A binder for this site on YiaG, a DNA-binding transcriptional regulator from Methylobacterium, faces mixed chemistry. Nonpolar side chains lie among glutamates, arginines and a lysine, spread over helices and loops. The problem is to cover the greasy surface without leaving a charge stripped of both water and a partner.

The target sequence: MSDPESVRSTADAMSAAQMREALEALGLTQAGGARLLGVDGRTVRRWCAEPGPTAREVPPTVARFLRFLIGAKIRPEEVEATLRNGAAPATEM

The starting binder, a nanobody: QVQLQESGGGLVQAGGSLRLSCAASGSIASMKAATWYRQAPGKQREWVATMLRKGYTIYASSVEGRFTLSRDNAKNTVYLQMNSLKPEDTAVYYCNLEKGRGDYWGQGTQVTVSS

Numbering runs sequentially along each chain and follows no antibody scheme. All structures here are computed predictions, and each outcome is judged from the modelled interface rather than measured. Every step modifies the best design so far, called the reference.

## Step 1: T50I

What happens when T50I makes a small CDR2 side chain fully nonpolar? Predicted binding is essentially unchanged. Thr50 only grazes the target's Ile70 and Gly71, whereas Ile50 rests against both. Meanwhile the binder's Asn96 loses its hydrogen bond to target Lys73, so gain and loss may cancel. The starting design remains the reference.

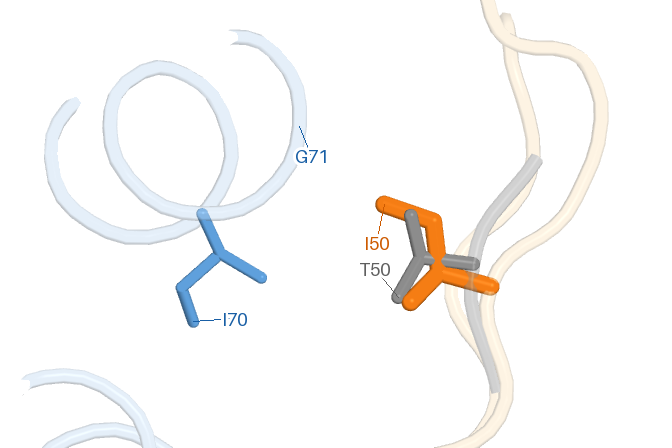
T50I beside target Ile70 and Gly71, with the old side chain in gray, the new in orange and target residues in blue. In every panel, a dashed line is a polar contact in that particular model; a bond that most other predictions lack is treated as absent in the text.

## Step 2: A34M and I58W

How does the design fare with two larger side chains, from A34M in CDR1 and I58W in CDR2? It is predicted to bind far better, and both swaps enter the reference. Position 34 makes no lasting contact with the target before or after. Trp58 lies against the target's Arg67 and Ile70, as Ile58 did, but its broad ring may cover them more fully. That is plausible, though this step cannot divide the credit between the swaps.

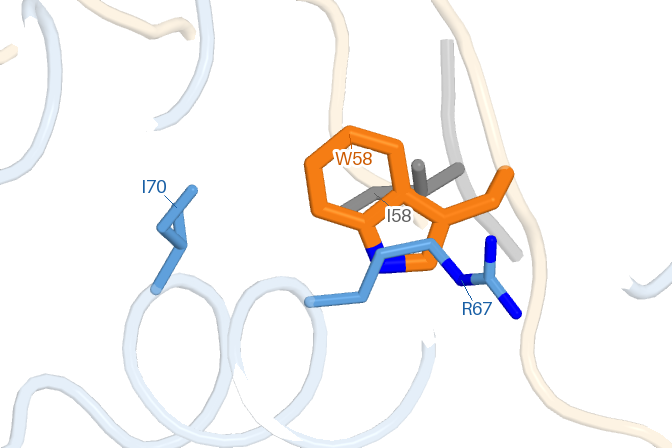
I58W with target Arg67 and Ile70.

## Step 3: W58M

Can a flexible chain stand in for the ring, as in W58M? Predicted binding is reduced, so Trp58 stays. Met58 still reaches the target's Arg67 and Ile70, but the backbone hydrogen bond between binder Arg53 and target Glu21 disappears. With Met34 held constant, position 58 evidently matters in its own right. A flat, rigid face probably suits the arginine and isoleucine better than a narrow chain.

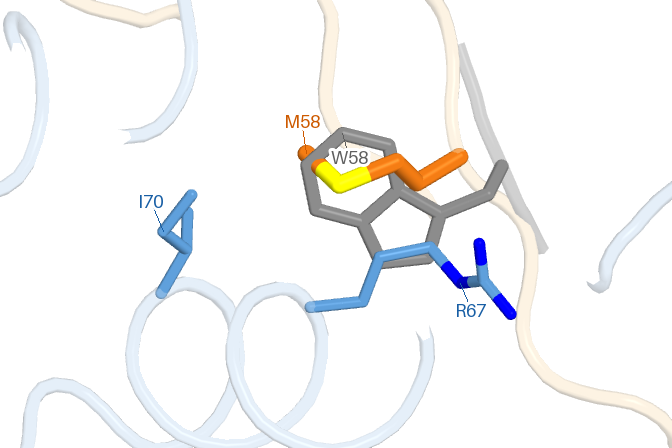
W58M with target Arg67 and Ile70.

## Step 4: L52M

What does L52M, an exchange of similarly sized nonpolar residues in CDR2, do? It is predicted to be very damaging and is dropped. Leu52 sits against Glu21 and Ala22 on a target helix. Met52 keeps Glu21 but trades Ala22 for the target's Ala25 and Ile70, while binder Tyr56 parts from target Met14. Reaching more residues need not mean fitting better, and the unbranched chain may unsettle its neighbours.

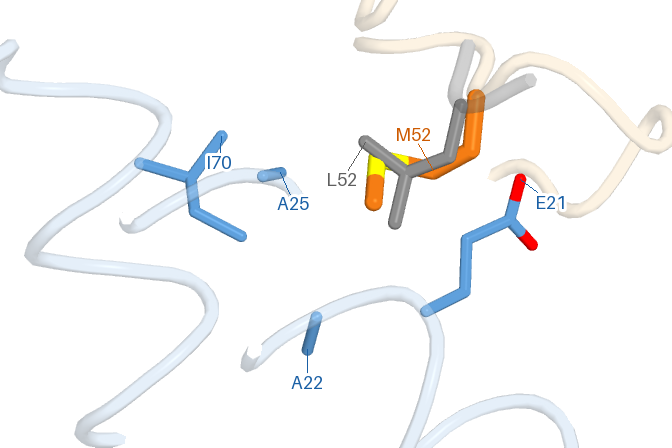
L52M among target Glu21, Ala22, Ala25 and Ile70.

## Step 5: L52Y

How does an aromatic ring fare there, with L52Y? The variant is predicted to bind far worse, and Leu52 is retained. Leucine's fit against target Glu21 and Ala22 gives way to a complex too uncertain for its contacts to be read. Tyrosine may simply be too bulky for the space.

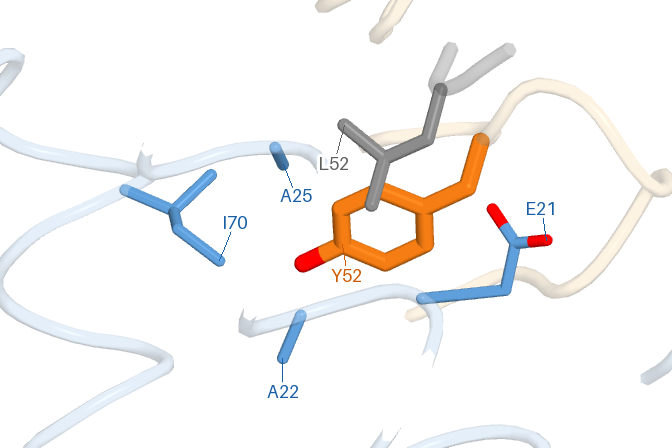
L52Y with target Glu21, Ala22, Ala25 and Ile70.

## Step 6: D103W

What follows when D103W replaces a CDR3 acid with a large ring? Predicted binding is improved, and Trp103 joins the reference. Asp103 formed a salt bridge with target Lys73, whereas Trp103 lies along both that lysine and target Arg75. The binder's Arg101 gains a backbone hydrogen bond to Arg75 and a salt bridge with target Glu77, although it also comes near Arg75's like charge.

In exchange, target Lys73 loses its salt bridge with binder Glu98 and its contact with binder Trp105. Lysine and arginine have long hydrocarbon stems, and covering these, together with the new Arg101 contacts, seems to outweigh the losses.

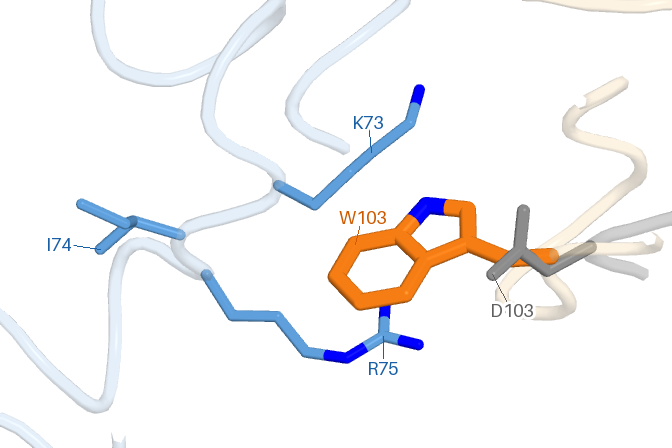
D103W beside target Lys73, Ile74 and Arg75.

## Step 7: T35H and R101Y

What comes of pairing T35H in CDR1 with R101Y in CDR3? The pair is predicted to bind worse, and neither swap is kept. Thr35 only brushed target Lys73, and His35 now leans on target Ile70. Tyr101, however, has no stable partner, giving up arginine's links to target Arg75 and Glu77. Binder Trp103 also leaves Arg75, and binder Lys32 leaves target Ala25. Losing Arg101 is a likely cause, but His35 may contribute.

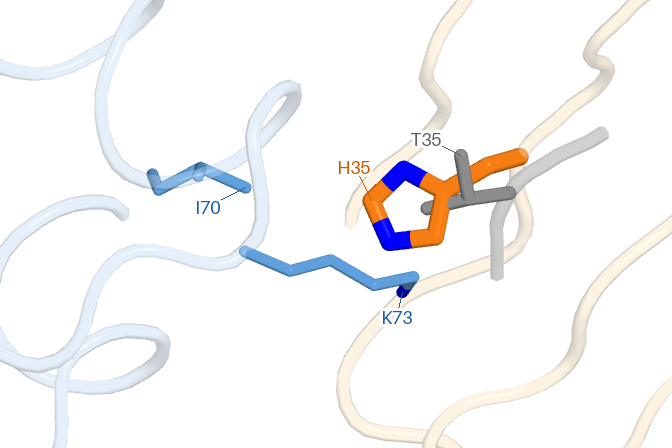
T35H with target Ile70 and Lys73.

## Step 8: Y56L and W58H

What if two CDR2 side chains shrink, through Y56L and W58H? Predicted binding is greatly reduced, and the reference stands. There, Tyr56 contacts the target's Met14 and Gln18 and hydrogen-bonds to its Arg67, while Trp58 covers Arg67 and Ile70. The variant cannot be placed reliably. Leucine lacks the hydroxyl and histidine offers a smaller, more polar ring, so either or both could be responsible.

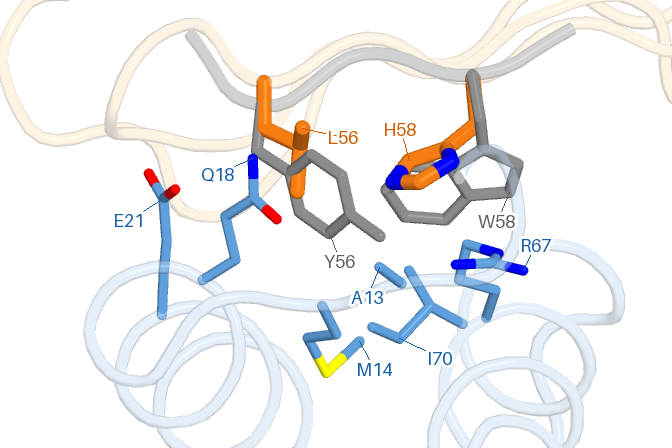
Y56L and W58H laid onto the earlier design's pose, near target Met14, Gln18, Arg67 and Ile70.

## Step 9: L52I

Does moving a single methyl branch, as L52I does, make a difference? The isomer is predicted to bind far worse and is set aside. In the current reference, Leu52 nestles among the target's Glu21, Ala22, Ala25 and Ile70, while Ile52 retains only Glu21. Since size and greasiness are nearly the same, shape is the likely explanation.

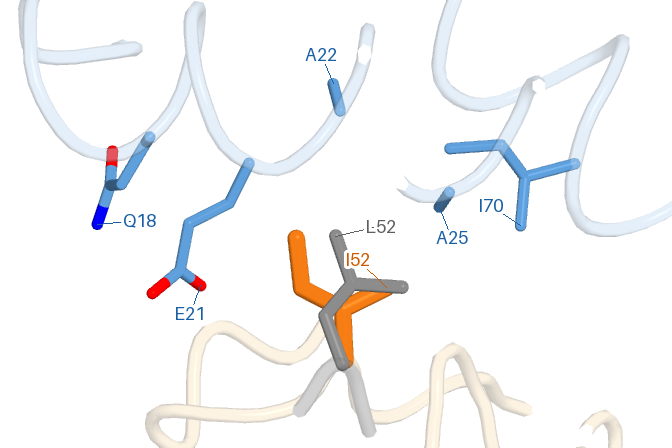
L52I among target Gln18, Glu21, Ala22, Ala25 and Ile70.

## Step 10: W103E

How does a longer acid than the original aspartate do, with W103E? The swap is predicted to be damaging, so Trp103 remains. The ring spanned target Lys73 and Arg75, but Glu103 hardly reaches the lysine. Binder Glu98 recovers its salt bridge with Lys73, while binder Arg101 loses its hold on target Arg75 and Glu77. This roughly reverses step 6, suggesting that the ring also helps position Arg101.

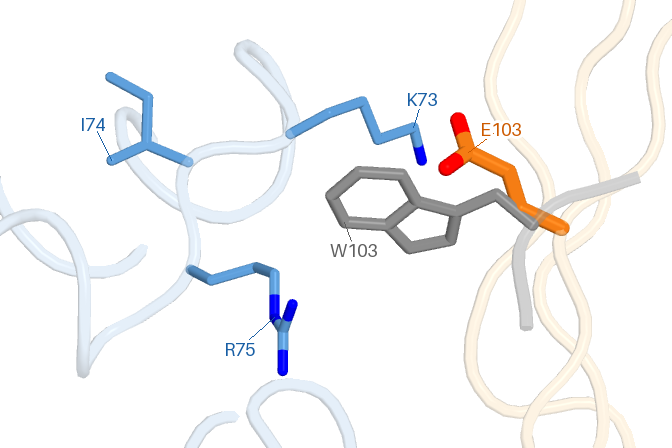
W103E beside target Lys73, Ile74 and Arg75.

## Step 11: W58Q

What is the effect of a polar amide at position 58, through W58Q? Predicted binding is sharply reduced, and the swap is discarded. Gln58 keeps tryptophan's contact with target Arg67 but not with target Ile70, and binder Tyr56 slips off target Met14. The drop exceeds that with methionine, consistent with a need for nonpolar cover over Ile70.

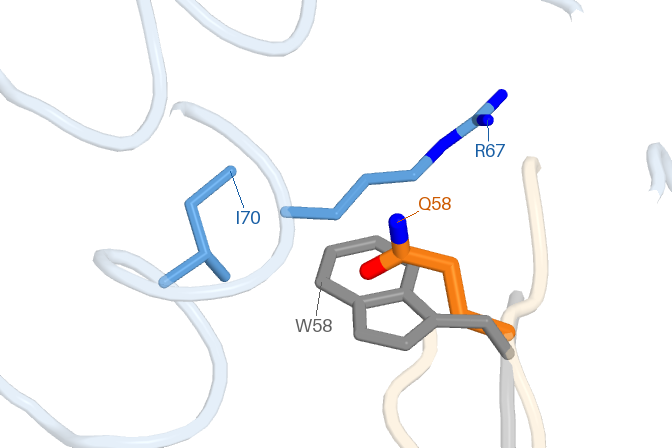
W58Q with target Arg67 and Ile70.

## Step 12: L52M and W103P

How does L52M behave alongside W103P? Together they are predicted to be highly damaging, leaving the reference as it is. No trustworthy arrangement emerges to replace Leu52's fit against the target helices or Trp103's against target Lys73 and Arg75. L52M was already costly alone. Proline removes the aromatic surface and constrains the backbone, but its share is unknown.

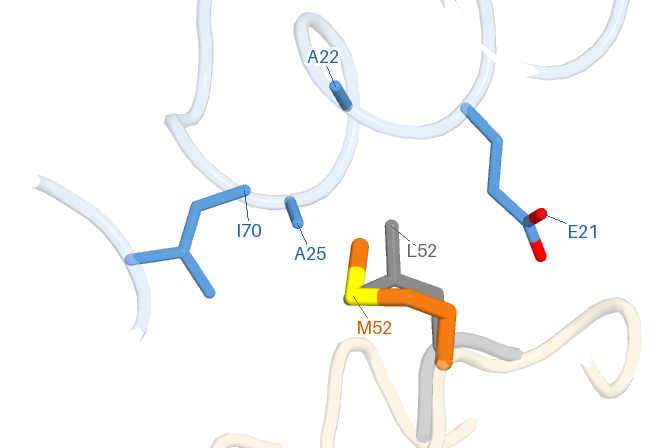
L52M laid onto the earlier design's pose, with target Glu21, Ala22, Ala25 and Ile70.

## Step 13: L52V and R101T

What do the shorter side chains of L52V and R101T bring? This design is predicted to bind much worse and is not carried forward. Of leucine's target partners, Val52 touches only Ala25. Thr101 preserves the backbone hydrogen bond to target Arg75 and removes the nearby like charge, but forfeits the salt bridge with target Glu77. The effects cannot be separated, though valine branches close to the backbone, as isoleucine does, and sheds contacts similarly.

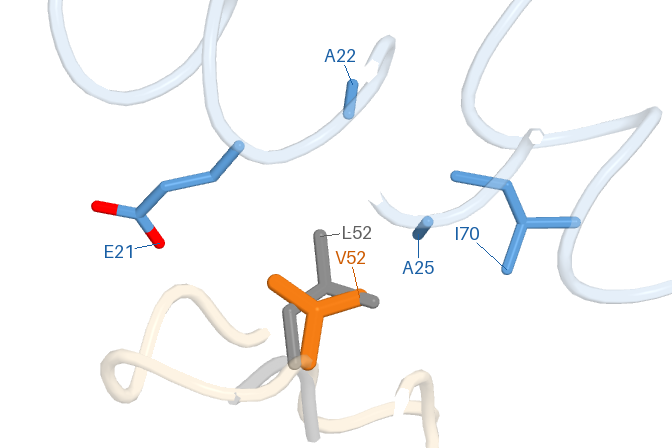
L52V among target Glu21, Ala22, Ala25 and Ile70.

## Step 14: A33W and Y56Q

What if A33W adds a ring to CDR1 while Y56Q removes one from CDR2? Predicted binding is severely reduced, and both are dropped. Ala33 only skimmed target Ile70 and Lys73, while Tyr56 engaged target Met14, Gln18 and Arg67. The variant's placement is too doubtful for contacts to explain the result. Crowding by Trp33 and loss of the tyrosine are both possible causes.

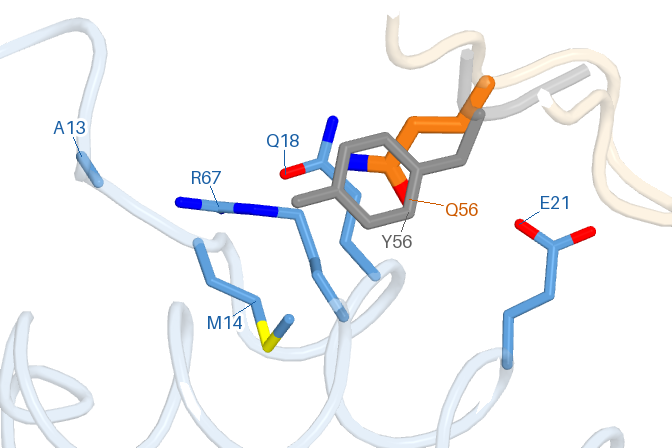
Y56Q laid onto the earlier design's pose, near target Met14, Gln18 and Arg67.

## Step 15: W58F

How does the single ring of W58F compare with tryptophan's two? The swap is predicted to be tolerated, with no clear gain, so the reference keeps Trp58. Phe58 covers the same target residues, Arg67 and Ile70. Binder Tyr56 adds a backbone hydrogen bond to target Glu21, and binder Arg101 settles against target Arg75. A hydrophobic aromatic face appears to be enough here, without tryptophan's ring nitrogen.

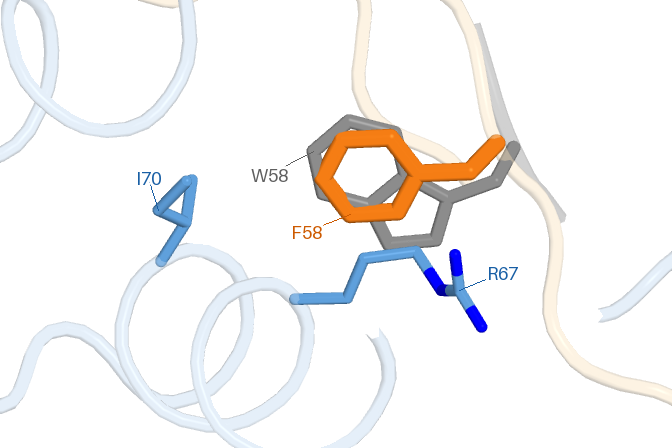
W58F with target Arg67 and Ile70.

## Step 16: R53D

What does reversing a CDR2 charge with R53D do? The variant is predicted to bind far worse, and Arg53 stays. Arginine makes a salt bridge with target Glu24 and a backbone hydrogen bond to target Glu21, whereas Asp53 finds no consistent partner. The binder shifts on the target, and its Arg101 loses the salt bridge with target Glu77. Repulsion between the aspartate and the helix's glutamates is a reasonable inference.

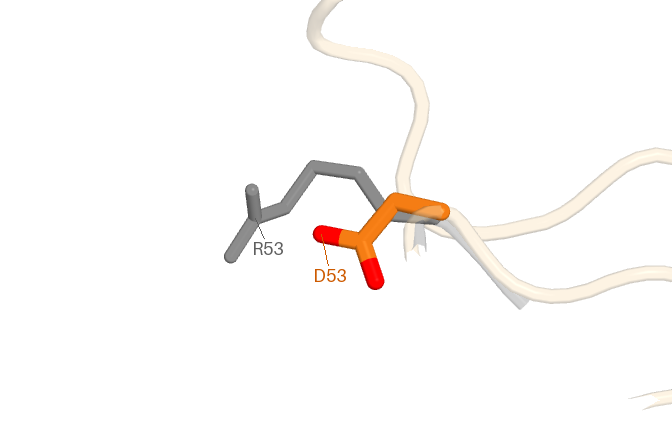
R53D, with the old binder laid onto the new pose.

## What the predictions favor

The best design overall carries A34M, I58W and D103W. It is predicted to bind far better than the start, and its interface is modelled with confidence.

Its sequence: QVQLQESGGGLVQAGGSLRLSCAASGSIASMKAMTWYRQAPGKQREWVATMLRKGYTWYASSVEGRFTLSRDNAKNTVYLQMNSLKPEDTAVYYCNLEKGRGWYWGQGTQVTVSS

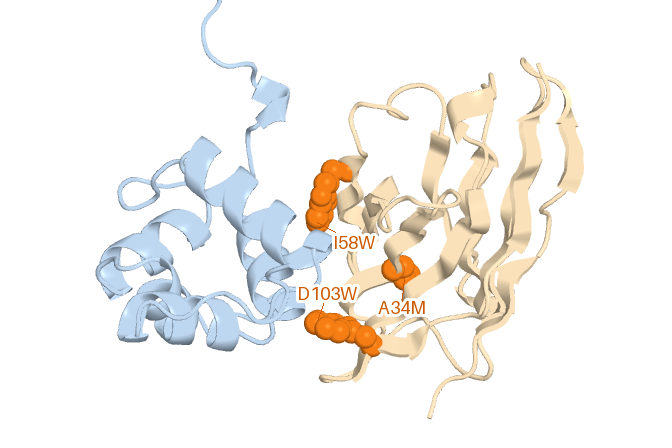
The whole final complex, with the target in pale blue, the binder in pale orange and the side chains that differ from the start as orange spheres.

Against the target's helices, the predictions favor a closely fitted CDR2. Position 52 calls for leucine, since methionine, isoleucine and tyrosine are each predicted to be very damaging alone. Position 58 prefers tryptophan or phenylalanine over target Arg67 and Ile70. Arg53 suits target Glu24, and Tyr56 looks worth keeping, although it is only ever changed alongside another residue.

Around the target's Lys73, Arg75 and Glu77, the predictions favor a broad ring at binder position 103, probably supported by Arg101. The binder's Tyr37, Trp47, Lys54 and Asn96 also sit in the modelled interface, but their importance is untested, as is the separate value of Met34.

The changes to avoid, by these predictions, are reshaping Leu52, putting a flexible or polar chain at 58, and placing an acid at 53 or 103, even though the target's positive charges beside 103 seem to invite one.